Minibinder design against a Bacteroidaceae TonB C-terminal domain-containing protein

A lone tryptophan sat in a loop of the target, a TonB C-terminal domain-containing protein from Bacteroidaceae, near a strand rich in valine and phenylalanine. All structures and binding effects described here were computed by structure prediction, not measured at the bench.

Target: MPEFPGGMPALMEFIRKNLRHDKAEKKERVIIQIVVDKKGNATNPVVLRSTNPALDEEALRIVSLMPKWKPGRQAGKNRNVKFVFPVAFEPSVRNTN

Starting binder: MLEELKVHVSKENQEEFQERFVEFLEENPDKQAFIAAVIDGEDEYLYGYNKSDFEELYRYLFQ

Folding the sequences together gives this model.
Amino acid sequence: MPEFPGGMPALMEFIRKNLRHDKAEKKERVIIQIVVDKKGNATNPVVLRSTNPALDEEALRIVSLMPKWKPGRQAGKNRNVKFVFPVAFEPSVRNTN
Amino acid sequence: MLEELKVHVSKENQEEFQERFVEFLEENPDKQAFIAAVIDGEDEYLYGYNKSDFEELYRYLFQ
């Protein structure tokens, strides 16, 4: 299967590090579909579900910043793989005072 | 370490499974599961992370 560099924990850290939270006033999620192609590029991002359209553009922007993934392999060949995952938006709580 | 779960779902049922997966995530905002499927092959498996959450979804769908 395709793998983000460093695995799923690194994917979540990448999202958190690059995600801009200025439009998120509460916990919300955008569910995205992408295709990780045979070269490992994250392509064709599509929002499948969203409760707040203002967050959709930011979720799609994060996909455009992704490094190459390790491509999915099947029977010794690289394959195109559809990947569906949530992007979680959280307001910062670190500076609540 | 995240455990990967591999389940057999025929090509014709994979789209419905994805729709149910999305509904499951909407109903359970604390779940951290995702799925993947090969597009350009005859592979009839879905691949999921967070095994316990994914197993719960799988049982829900086959009820």

Binder I35, A37 and I39 made backbone hydrogen bonds with target V84, K82 and N80, pairing the binder's second strand with the target's. The binder's first helix lay against target I31, R49 and V84. Each candidate was made from and compared with the working design, the best up to that point.

1. The first candidate combined E26D and A36E. In the first helix, E26 had formed a salt bridge with target R49, while A36 in the paired strand had touched target F83. The pair was predicted to diminish binding sharply, and no reliable complex emerged. A shorter acid may have reached the arginine poorly, or a charge may have been costly beside the phenylalanine.

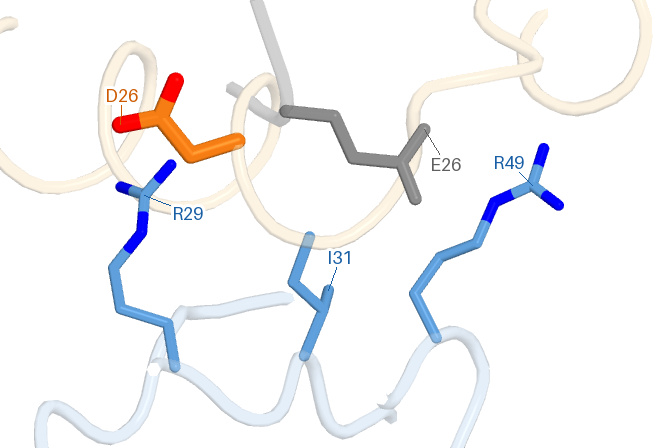
E26D overlaid on the earlier pose, with the old side chain gray, the new one orange, and target R29, I31 and R49 blue. Dashes in these pictures mark polar contacts in a single prediction; only those that persist from model to model count as bonds in the text.

2. I39E replaced a loop residue that had rested against target V35, N80, V81 and K82. Predicted binding diminished. The glutamate kept the backbone bond and added a hydrogen bond to target N80, but lost the other partners. Binder D40 also lost its salt bridge to target K38. The spot probably needed nonpolar packing more than another polar link.

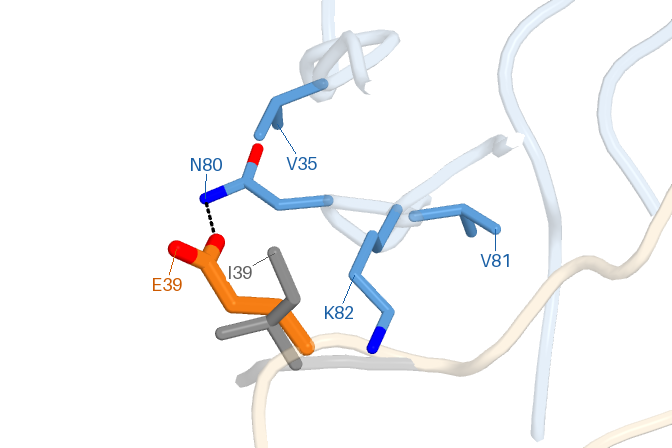
I39E with target V35, N80, V81 and K82.

3. F21L and D40A came together. F21 in the first helix had touched target V84, and loop residue D40 had engaged target K38, R79 and N80. Modelled binding diminished greatly, leaving no trustworthy pose. Losing either the ring's packing or the acid's polar bonds could have been responsible.

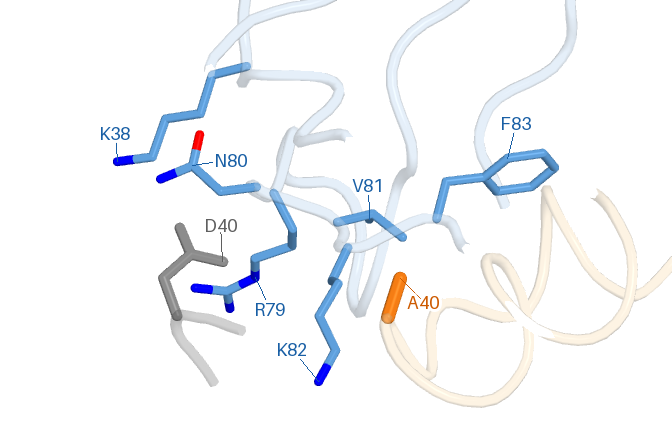
D40A overlaid on the earlier pose, near target K38, R79 and N80.

4. P29I altered a loop proline that had grazed target R29, and Y47E a third-strand tyrosine that had lain against target M1. A large loss of binding was predicted, and the starting sequence remained the working design. The binder could not be placed with confidence, perhaps because the loop loosened or a charge replaced a ring beside methionine.

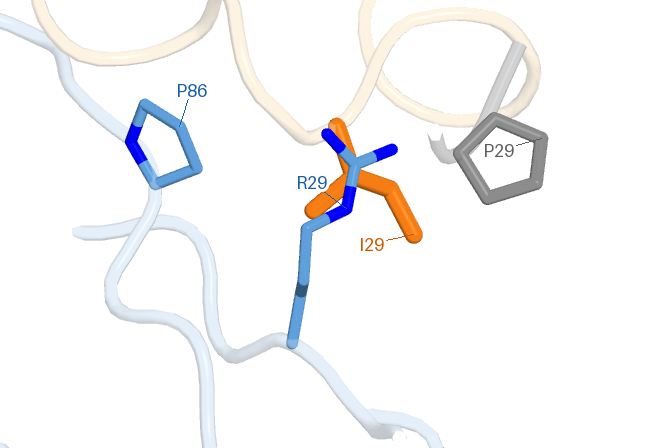
P29I overlaid on the earlier pose, near target R29 and P86.

5. I35L and V38Q both fell in the paired strand, where I35 had packed against target V84 and V38 against target R79. They were predicted to boost binding and entered the working design. L35 kept only the backbone bond, Q38 hydrogen-bonded to target Q74, and binder Y45 and Y47 gained contact with target M1 and M8, respectively. The new polar bond plausibly helped, though neither change was tested alone.

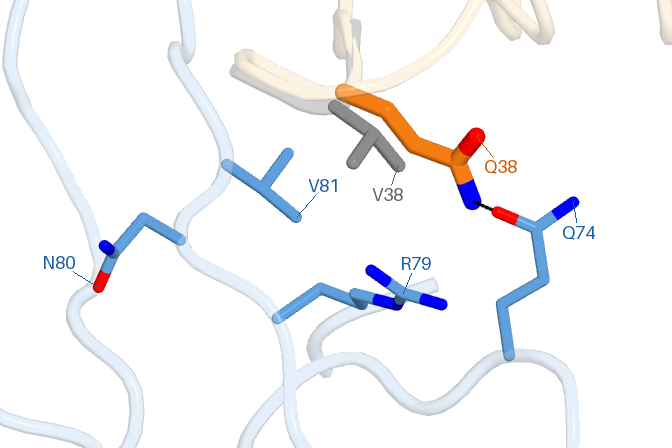
V38Q with target Q74, R79, N80 and V81.

6. This candidate carried L35I, A37E and Y45N. L35 and A37 had bonded to the backbone of target V84 and K82, and Y45 in the third strand had touched target M1. Binding was predicted to diminish. E37 gained a salt bridge to target K82, but N45 held no stable contact and binder Y47 left target M8. Lost methionine packing may have outweighed the new charge pair.

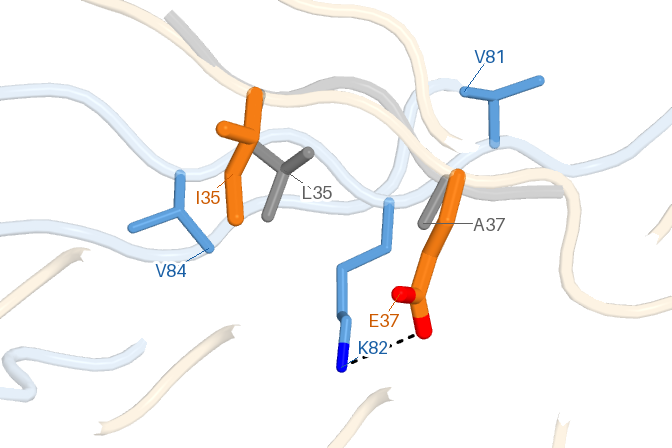
A37E and L35I with target V81, K82 and V84.

7. S10P changed a loop residue with no lasting target contact, and A36F the alanine beside target F83. Predicted binding was essentially unchanged, so neither was kept. F36 nevertheless reached target P2, M8, W69 and V81 as well as F83. The contacts did not explain the flat result, although a cost from the proline could have masked a gain.

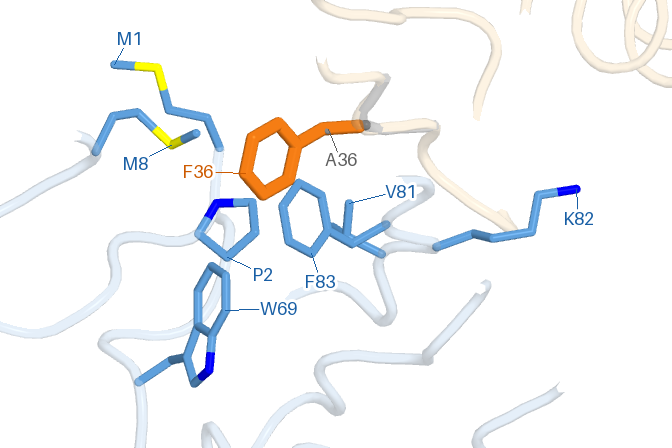
A36F with target P2, M8, W69, V81 and F83.

8. H8L was paired with Q38I. H8 in the first strand had no regular partner on the target, whereas Q38 had hydrogen-bonded to target Q74. The prediction was for severely diminished binding, with no dependable pose. Isoleucine could not supply that side-chain bond, a possible cause, but H8L might also have disturbed the binder's fold.

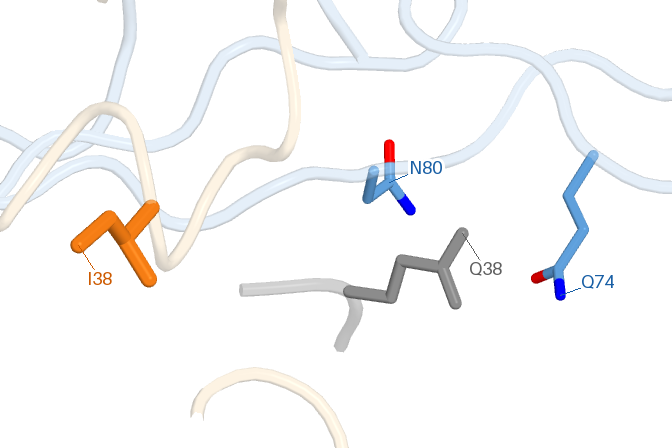
Q38I overlaid on the earlier pose, near target Q74 and N80.

9. F34Y and A37V modified the paired strand. F34 had nestled among target M8, L11, F83 and F85, and A37 had bonded to the backbone of target K82. Together they were predicted to diminish binding. Y34 lost target M8 and L11 while gaining P86, and V37 added packing against target K82. The hydroxyl may have suited this nonpolar patch poorly.

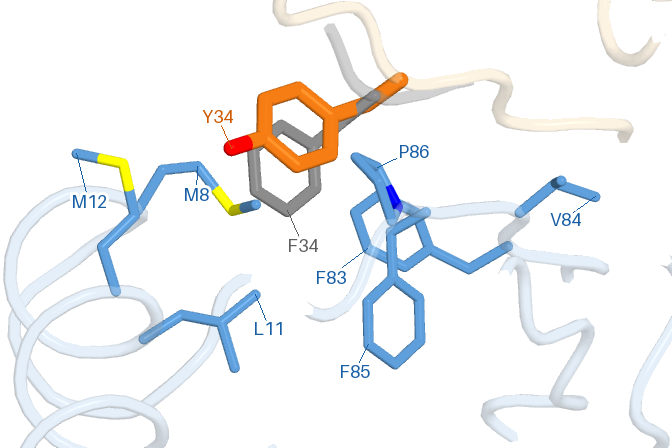
F34Y with target M8, L11, F83, F85 and P86.

10. A36F, Y45F and Y49E were combined. A36 had touched target F83 and Y45 target M1, while loop residue Y49 by then had no persistent contact. A boost in binding was predicted, and all three were carried forward. F36 fitted among target M1, P2, M8, W69, V81 and F83, F45 stayed on target M1, and E49 found no stable partner. Filling the hydrophobic pocket probably contributed, but candidate 7 suggested that the accompanying changes mattered too.

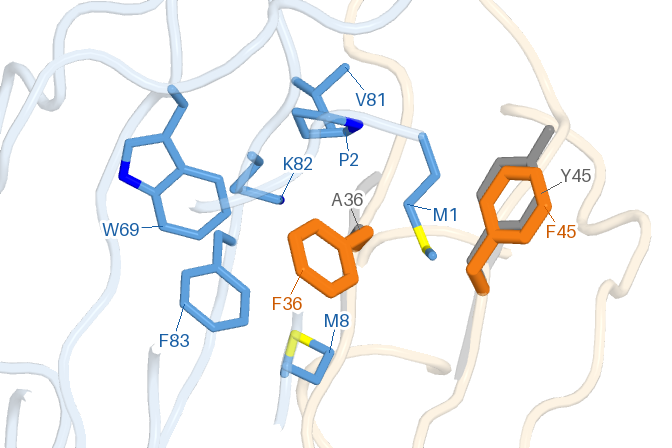
A36F and Y45F with target M1, P2, M8, W69 and F83.

11. L35M changed the residue bonded to the backbone of target V84, and F36A the ring lying against target W69 and its neighbours. Computed binding diminished steeply. M35 preserved the backbone bond, but A36 reached only target F83. Emptying the pocket seemed the likelier cause, though the methionine could have shared the blame.

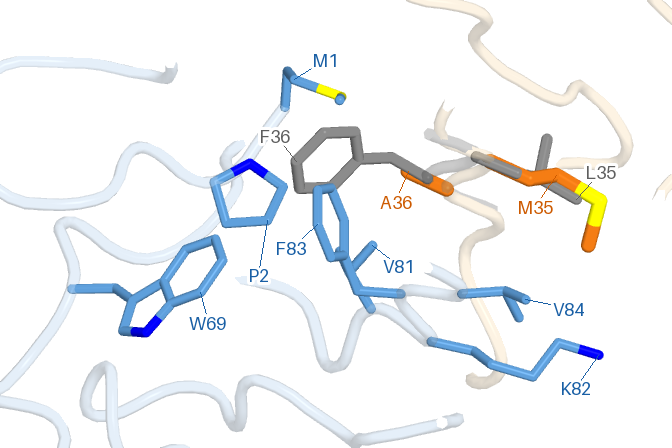
F36A and L35M with target W69, V81, F83 and V84.

12. D43E lengthened a third-strand acid that had only brushed target Q74. Predicted binding held about level, and D43 stayed. The glutamate hydrogen-bonded to target Q74, but competition from water and a more flexible side chain may have cancelled the benefit.

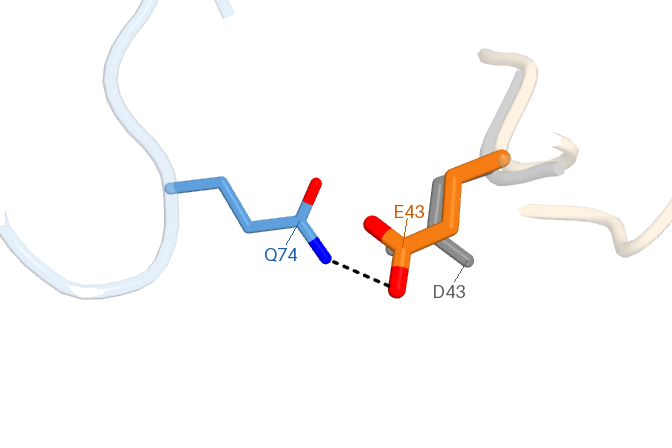
D43E with target Q74.

13. The changes were E26L, F34Y and Y47F. E26 had made the salt bridge to target R49, F34 had contacted target M8, M12, F83, F85 and P86, and Y47 had touched target M8. The set was predicted to diminish binding. L26 lay against target I31 and R49, Y34 kept the same partners, and F47 added target M1. The lost salt bridge and the hydroxyl at binder position 34 were both plausible costs.

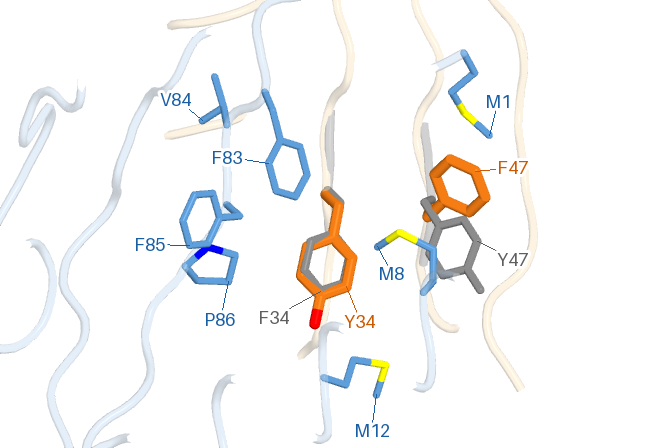
F34Y and Y47F with target M1, M8, M12, F83 and F85.

14. L25M, A37W and I39H were made together. L25 in the first helix had touched target I31 and P86, with a backbone hydrogen bond to R29. A37 had contacted target K82, and I39 target V35, N80 and V81. Binding was expected to diminish markedly. Strand pairing survived, but M25 kept only target P86, W37 gained no partners, and H39 exchanged target V35 and V81 for K82. Poorer nonpolar packing in both helix and loop was a likely reason.

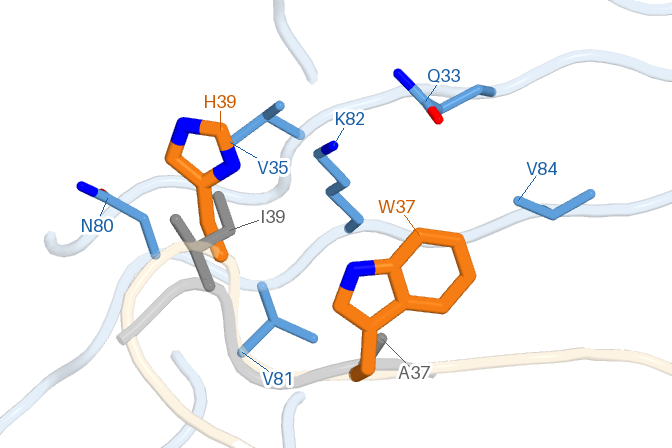
I39H and A37W with target V35, N80, V81 and K82.

15. M1G at the binder's N-terminus and Y60F in its second helix replaced residues without sustained target contact. The candidate was predicted to boost binding and became the working design. Neither new residue engaged the target steadily, so the contacts left the gain unexplained.

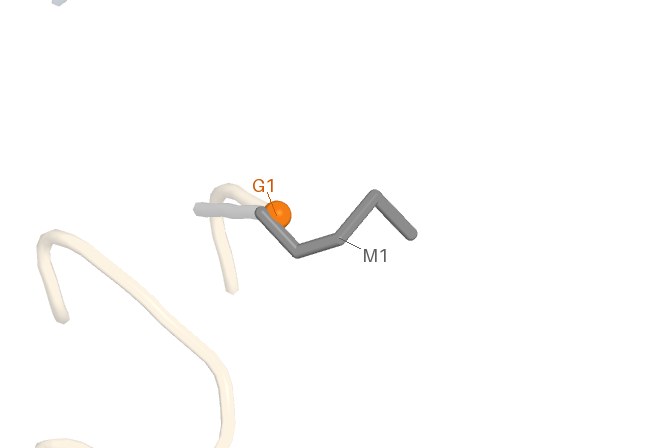
Binder M1G, with no target residue close enough to draw.

16. F36K, Q38I and I39E altered the paired strand and the loop after it. F36 had occupied the pocket at target W69, Q38 had bonded to target Q74, and I39 had touched target V35 and N80. Predicted binding diminished drastically, and no credible complex was obtained. Placing charges against nonpolar surfaces while removing a hydrogen bond probably cost too much.

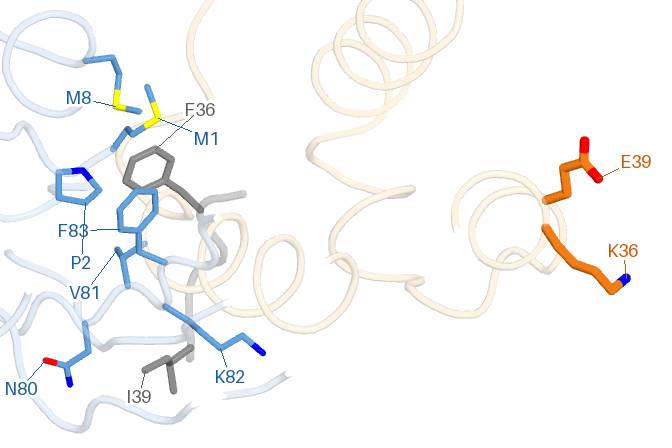
F36K and I39E overlaid on the earlier pose, near target M8, N80, V81 and F83.

17. K51E reversed a charge in the second helix, where the lysine had no consistent target contact. This single change was predicted to boost binding and was kept. E51 had no steady partner either. Long-range attraction to the lysine- and arginine-rich target was one possible explanation, and a more stable binder another.

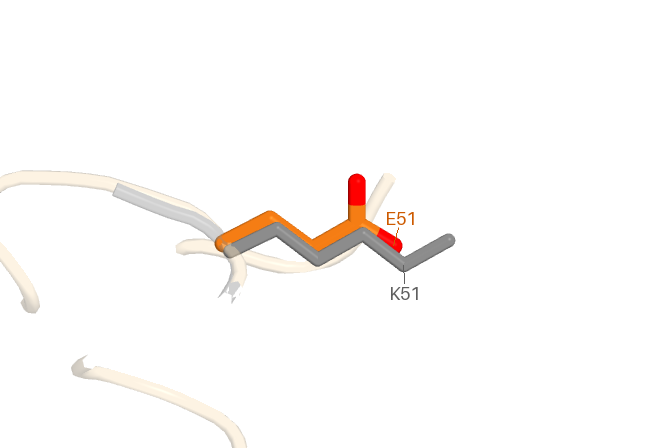
K51E, with no target residue close enough to draw.

Candidate 17 was the best design overall, with predicted binding far above that of the start. It carried M1G, I35L, A36F, V38Q, Y45F, Y49E, K51E and Y60F.

Final binder: GLEELKVHVSKENQEEFQERFVEFLEENPDKQAFLFAQIDGEDEFLYGENESDFEELYRFLFQ

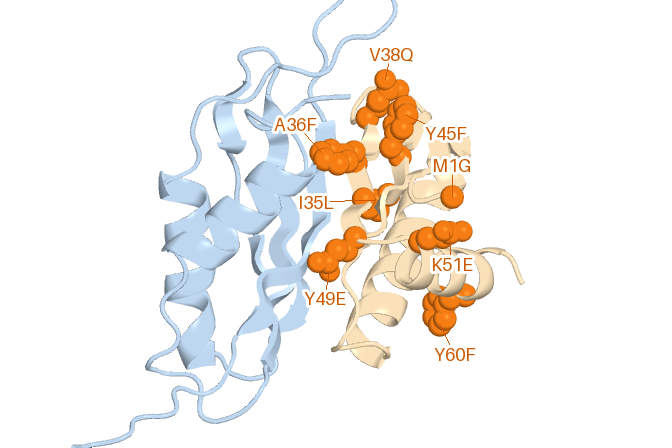
The final complex, with the target pale blue, the binder pale orange, and side chains that differ from the start as orange spheres.

The predictions favored a binder whose positions 35, 37 and 39 paired through the backbone with target V84, K82 and N80. Hydrophobic side chains surrounded that pairing: binder F34 on target M8, M12 and F85, binder F36 between target W69 and F83, binder I39 on target V35, and binder F45 on target M1. The favored helix set F21, V22 and L25 against target V84, I31 and P86. Polar links ran from binder Q18 to target Q33 and K82, from binder Q38 to target Q74, and from binder E19 and E26 to target R49. Away from the interface, glutamate was preferred to lysine at binder position 51.

The predictions argued directly against glutamate at binder position 39. On the evidence of combined changes only, they also disfavored a charge or a return to alanine at 36, tyrosine at 34, isoleucine at 38, and replacing the glutamate at 26 or putting polar, nonaromatic residues at 45 and 47.